Antibody Fv mutations against an ASCH domain-containing protein

The binder covered a largely helical surface, edged by loops and strands, on an ASCH domain-containing protein from Candidatus Kaiserbacteria. All structures and binding changes described here are computational predictions rather than observations.

Target sequence: MATHNLGVKWFLLDSLRSGRKDLEIRVRGRYIDSIHEGDTIIFNGREQRRVKKISHFASFDSAVTGESVKRIAPGRSRNATISFLRELHGRQEQRGVVVFELEMLGPPMAETGG

Starting Fv: VH: EVQLQQSGPELVQPGASVKISCKTSGYDFTDHSMHWVKQSHGKSLEWIGGILIVFDVISYKQSFKDKATLTVDKSSSTAYMELNSLTSEDSAVYYCATKGTSYWGQGTLVTVSA VL: DILLTQSPAILSVSPGERVSFSCRASQSVEDYLHWFQQRINGSPRLLIEYISILASGIPSRFSGSGSGTDFTLTINSVESEDIADYYCQQDLLDPYTFGSGTKLEIK

Binder residues are marked HC (heavy chain) or LC (light chain) and numbered sequentially along each chain, not by an antibody scheme. Unmarked residues belong to the target.

1. HC His32Asn was predicted to be beneficial. Both residues only grazed Glu87 from CDR-H1, but new hydrogen bonds joined HC Asp31 to Ser83 and the HC Gly100 backbone to Glu87. The smaller side chain may have let its neighbours settle against the helix. This mutant became the running best.

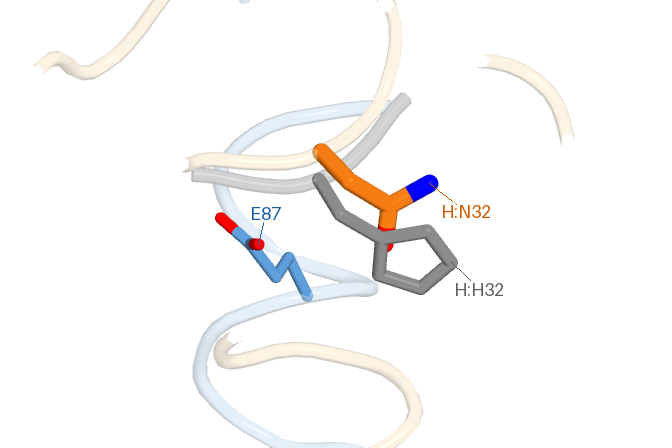
HC His32Asn beside Glu87, with the old side chain gray, the new one orange and target residues blue. Throughout, dashed lines are the polar contacts of just the one model drawn; the description keeps to bonds found in a majority of the models.

2. LC Tyr50Val lowered predicted affinity and was dropped. The CDR-L2 tyrosine had hydrogen-bonded to the backbone of Leu88 and Gly90 and lain against His89, Gly90 and Gln92. Valine, short and without a hydroxyl, reached only Arg91. Contacts gained elsewhere apparently could not replace that hold on the helix end.

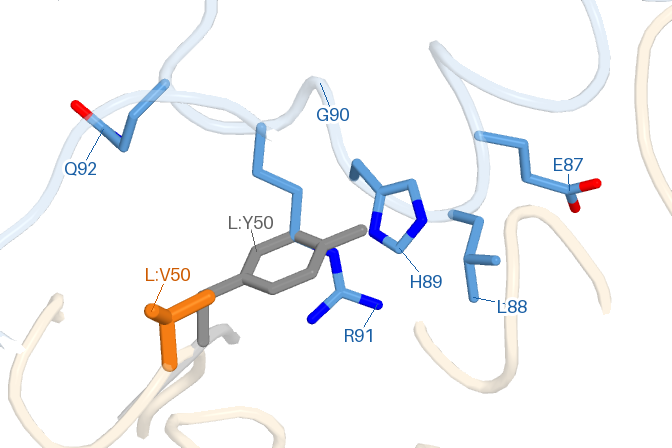
LC Tyr50Val with the target stretch from Glu87 to Gln92.

3. HC Asn32Ser/Phe55Pro ranked lower. In CDR-H2, HC Phe55 had nestled among Phe11, Arg76, Ala80, Thr81 and Phe84, with a backbone hydrogen bond to Arg76. Proline met only Gly75 and Arg76, while the serine made little contact. The pose shifted and HC Ser33 lost its bonds to Glu87. Losing the ring was a likely cause, though not an isolated one.

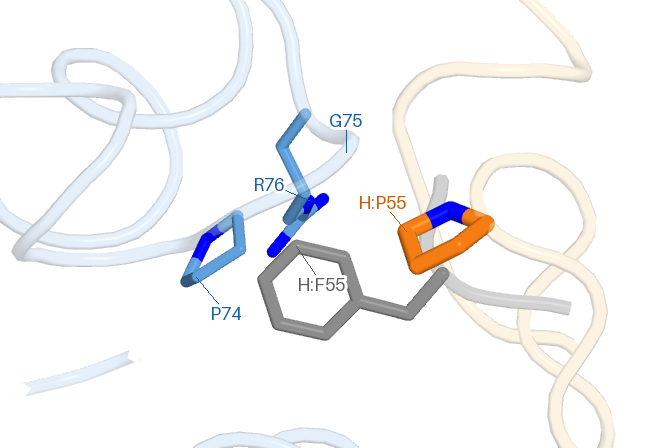
HC Phe55Pro near Pro74, Gly75 and Arg76, with the old binder overlaid on the new pose.

4. HC Lys99Met/Gly100Ile was predicted to bind worse. The CDR-H3 lysine had hydrogen-bonded to the backbone of Glu87 and Leu88, which methionine's side chain cannot do. Isoleucine kept the backbone bond to Glu87 and added packing on both residues. A charged donor may suit this helix end better than hydrophobic bulk.

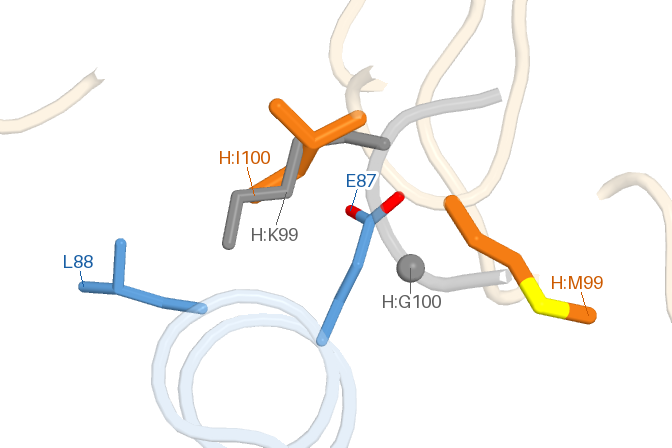
HC Lys99Met/Gly100Ile by Glu87 and Leu88, with the old binder superimposed on the new pose.

5. For HC Leu52Val/LC Asp31Tyr, predicted affinity fell. Shortening the CDR-H2 leucine nearly removed its packing on Phe11 and Phe84. In CDR-L1, tyrosine traded a salt bridge with Arg95 for a hydrogen bond to His89, and LC Tyr50 lost contact with Gly90. Either mutation could have been responsible.

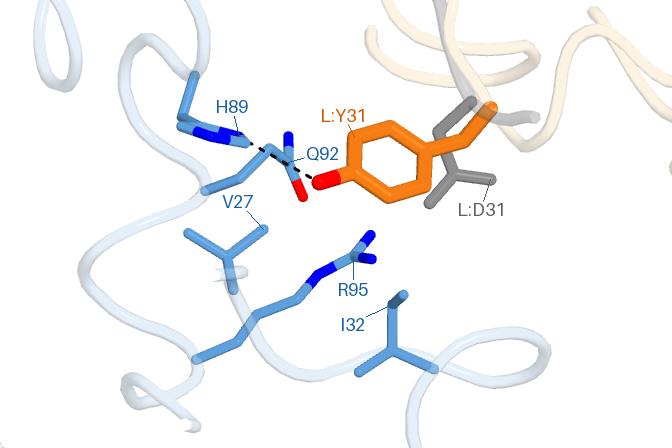
LC Asp31Tyr near His89, Gln92 and Arg95.

6. HC Phe55Ala/LC Asp31Val was predicted to be strongly deleterious. The complex could not be modelled with confidence, so its new contacts were unknown. The mutations removed both the ring that filled the Phe11/Phe84 pocket and the carboxylate that paired with Arg95.

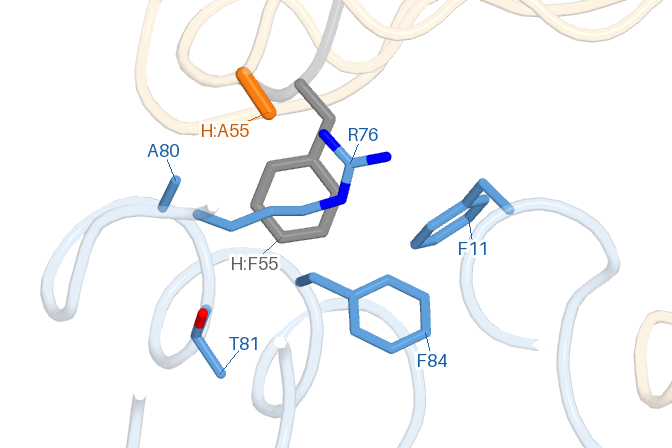
HC Phe55Ala with Phe11, Arg76, Ala80, Thr81 and Phe84.

7. HC Val54Pro/LC Asp91Asn raised predicted affinity. Proline kept the CDR-H2 contact with Ala80, added Ser83 and may have stiffened the loop. In CDR-L3, asparagine retained the backbone bond to Lys9, and LC Asp94 gained a salt bridge to that lysine. Their separate effects were unknown, and both entered the running best.

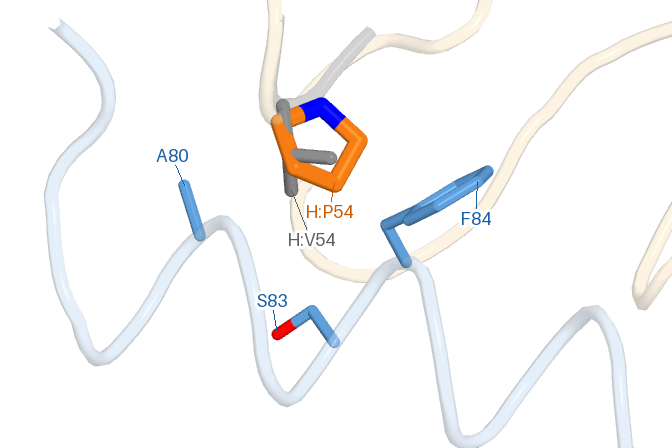
HC Val54Pro beside Ala80, Ser83 and Phe84.

8. HC Val57Leu/LC Tyr32Ser ranked far lower. The CDR-L1 tyrosine had packed against Leu88 and His89 and hydrogen-bonded to the latter, whereas serine made no lasting contact. The CDR-H2 leucine kept Phe11 but lost Trp10. Hydrogen bonds from HC Phe55, HC Ser59 and LC Tyr50 also disappeared, suggesting a loosening across both chains.

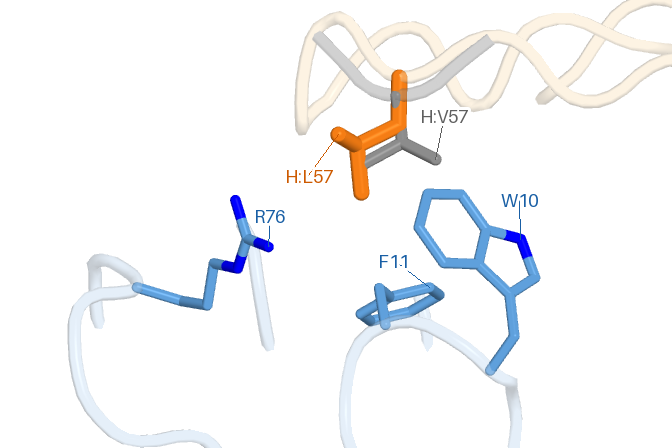
HC Val57Leu near Trp10, Phe11 and Arg76.

9. With HC Phe55Met/LC Glu30Val, predicted affinity dropped sharply. Methionine kept most of the ring's contacts, missing only Thr81. The CDR-L1 valine touched Tyr31 but gave up glutamate's salt bridge to Arg26, hydrogen bond to the Gly7 backbone and packing on Leu6. LC Leu92 also lost its bond to Lys9. These polar losses plausibly mattered, although methionine may have contributed.

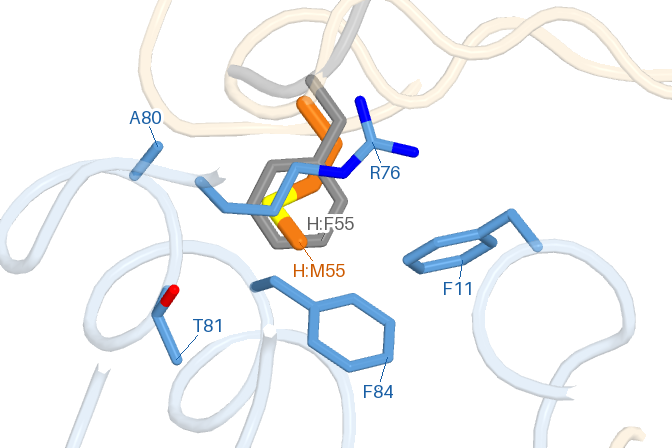
HC Phe55Met among Phe11, Arg76, Ala80, Thr81 and Phe84.

10. HC Leu52Asn/LC Leu93Phe was predicted to be deleterious. Polar asparagine lost Phe11 and only brushed Phe84 and Glu87. The CDR-L3 phenylalanine rested on Gly7 as leucine had, and LC Asp94 lost its hydrogen bond to Trp10. As in mutant 5, weaker packing at HC 52 accompanied a lower rank.

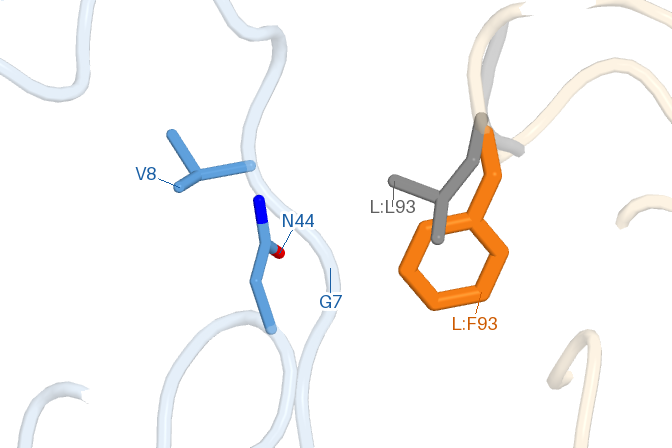
LC Leu93Phe near Gly7, Val8 and Asn44.

11. HC Ser59Gly/LC Asp31Ser was predicted to be neutral, leaving the running best unchanged. Glycine gave up a CDR-H2 hydrogen bond to Trp10, and the new serine bonded to Gln92 instead of pairing with Arg95. The salt bridge between LC Asp94 and Lys9 also went. Unless offset by the new bond, these contacts seemed to add little.

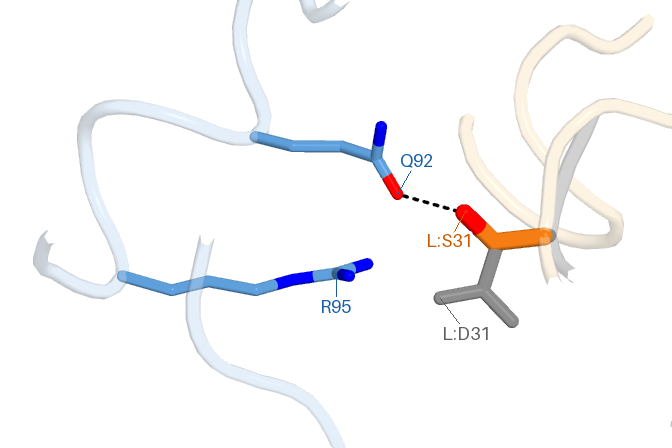
LC Asp31Ser with Gln92 and Arg95.

12. HC Phe55Val/LC Asn91Glu ranked below the running best. Valine kept Phe11, Ala80 and the backbone bond to Arg76 but no longer reached Thr81 or Phe84. Glutamate preserved the backbone bond to Lys9. An underfilled pocket was a reasonable explanation, though the restored negative charge at LC 91 could also have counted.

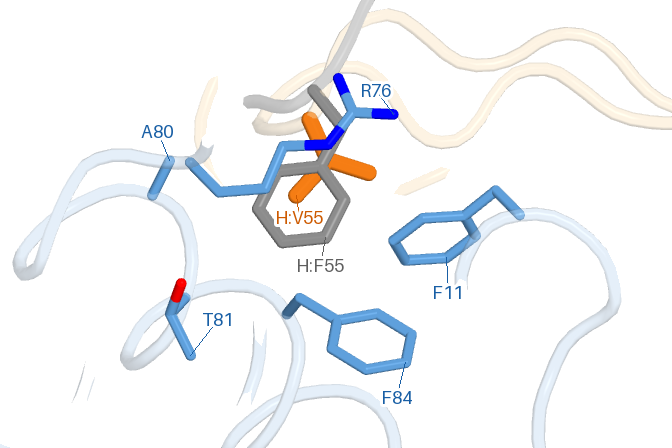
HC Phe55Val with Phe11, Arg76, Ala80, Thr81 and Phe84.

13. HC Val57Tyr/LC Tyr32Leu left predicted affinity about level and was not kept. The new tyrosine packed on Phe11 but not Trp10, and leucine held Leu88 while losing His89. Mutant 8 had lost the same Trp10 packing and fared much worse, which hinted that hydrophobic cover of Leu88 by LC 32 was important.

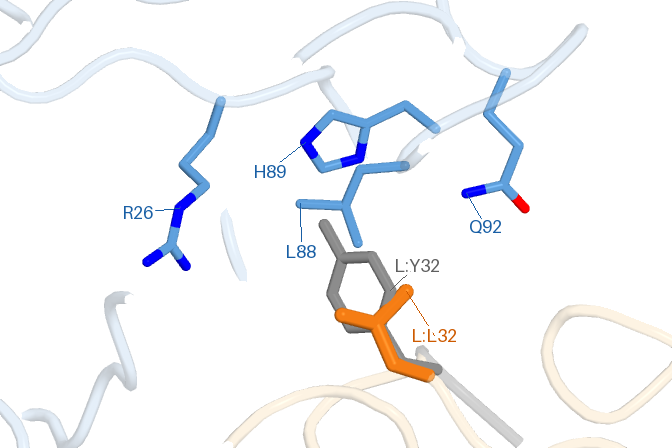
LC Tyr32Leu near Arg26, Leu88, His89 and Gln92.

14. LC Asp31Asn/Tyr32Phe was predicted to bind better. Asparagine exchanged the Arg95 salt bridge for a hydrogen bond to Gln92. Phenylalanine stayed against Leu88 and His89 without tyrosine's hydrogen bond. The contacts did not explain the gain, though shedding a charge and a hydroxyl may have made this loop easier to bury. Both mutations joined the running best.

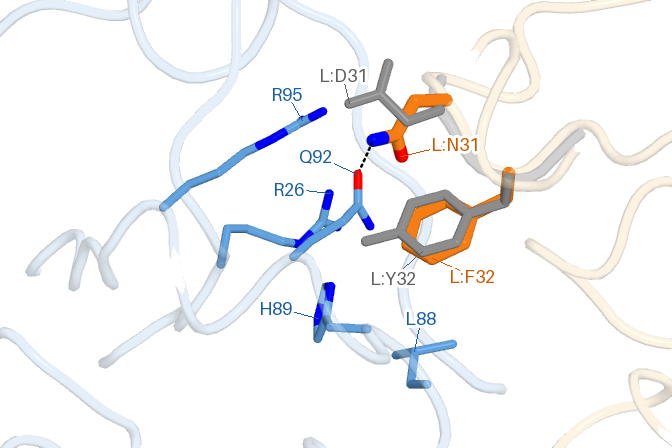
LC Asp31Asn/Tyr32Phe with Arg26, Leu88, His89, Gln92 and Arg95.

15. LC Tyr96His ranked about the same and was set aside. Either ring made only marginal contact with Lys9 from CDR-L3, consistent with a minor role at the interface.

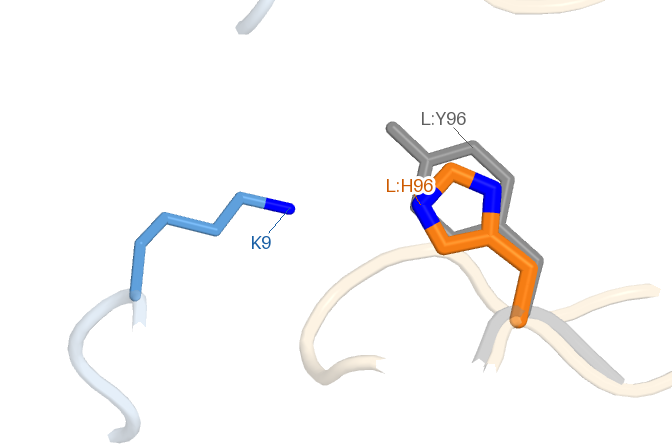
LC Tyr96His beside Lys9.

16. HC Phe55Tyr/LC Leu54Ile made no appreciable difference to predicted affinity and was not adopted. Tyrosine kept all the pocket contacts and added a hydrogen bond to Thr81, while the CDR-L2 isoleucine lost a backbone bond to Arg91. Both mutations may have been harmless, or their effects may have cancelled.

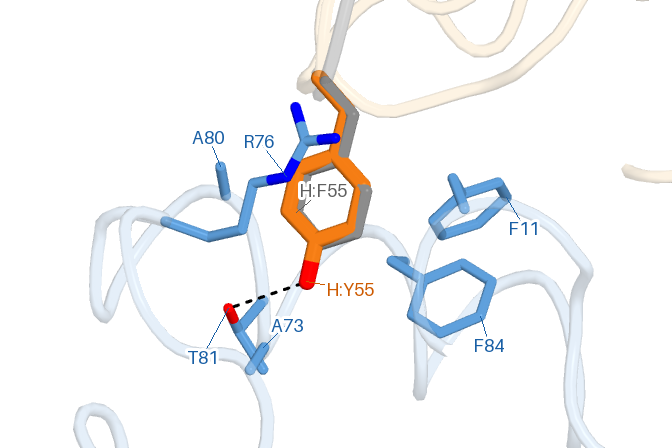
HC Phe55Tyr among Phe11, Ala73, Arg76, Ala80, Thr81 and Phe84.

17. HC Asp31Asn was neutral in the prediction, so the running best stood. The amide packed against and hydrogen-bonded to Ser83 just as the carboxylate had, suggesting that this CDR-H1 contact needed no charge.

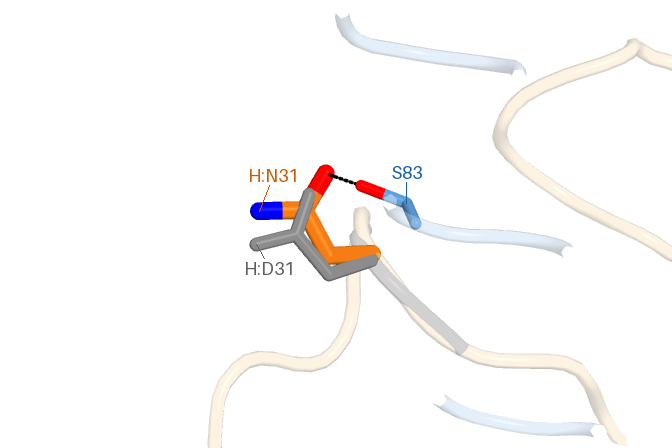
HC Asp31Asn next to Ser83.

The best design overall was mutant 14, carrying HC His32Asn/Val54Pro and LC Asp31Asn/Tyr32Phe/Asp91Asn. It was predicted to bind far better than the starting Fv, with a confidently modelled interface.

Final Fv: VH: EVQLQQSGPELVQPGASVKISCKTSGYDFTDNSMHWVKQSHGKSLEWIGGILIPFDVISYKQSFKDKATLTVDKSSSTAYMELNSLTSEDSAVYYCATKGTSYWGQGTLVTVSA VL: DILLTQSPAILSVSPGERVSFSCRASQSVENFLHWFQQRINGSPRLLIEYISILASGIPSRFSGSGSGTDFTLTINSVESEDIADYYCQQNLLDPYTFGSGTKLEIK

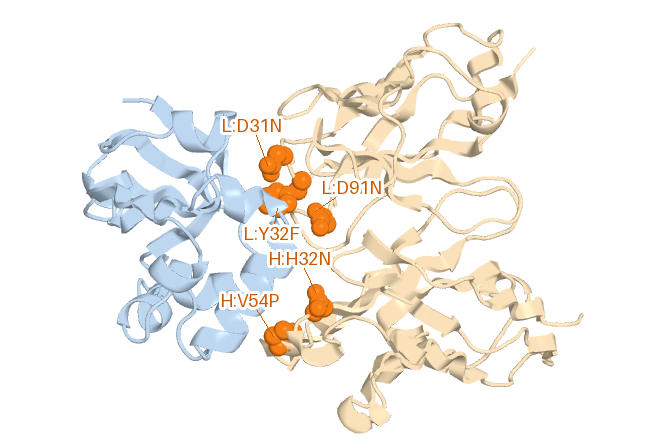
The whole final complex, with the target pale blue, the binder pale orange and side chains that differ from the start as orange spheres.

For this target, the predictions favored hydrophobic packing flanked by polar anchors, although most positions were tested only in pairs. The surface around Phe11 and Phe84 appeared to want an aromatic ring at HC 55 and leucine at HC 52, with proline at HC 54 against Ala80 and Ser83. Leu88 and His89 suited a large hydrophobic residue at LC 32, with phenylalanine in the best design.

Among polar contacts, the predictions favored LC Tyr50 at the helix end, LC Glu30 against Arg26 and Gly7, and a small CDR-H3 pair of HC Lys99 and HC Gly100 near Glu87, which HC Ser33 also held. Asparagine suited HC 32, LC 31 and LC 91, and the Arg95 salt bridge seemed dispensable. The changes to avoid were non-aromatic residues at HC 55, shorter or polar ones at HC 52, serine at LC 32, and hydrophobic replacements for LC Glu30, LC Tyr50 or the CDR-H3 pair.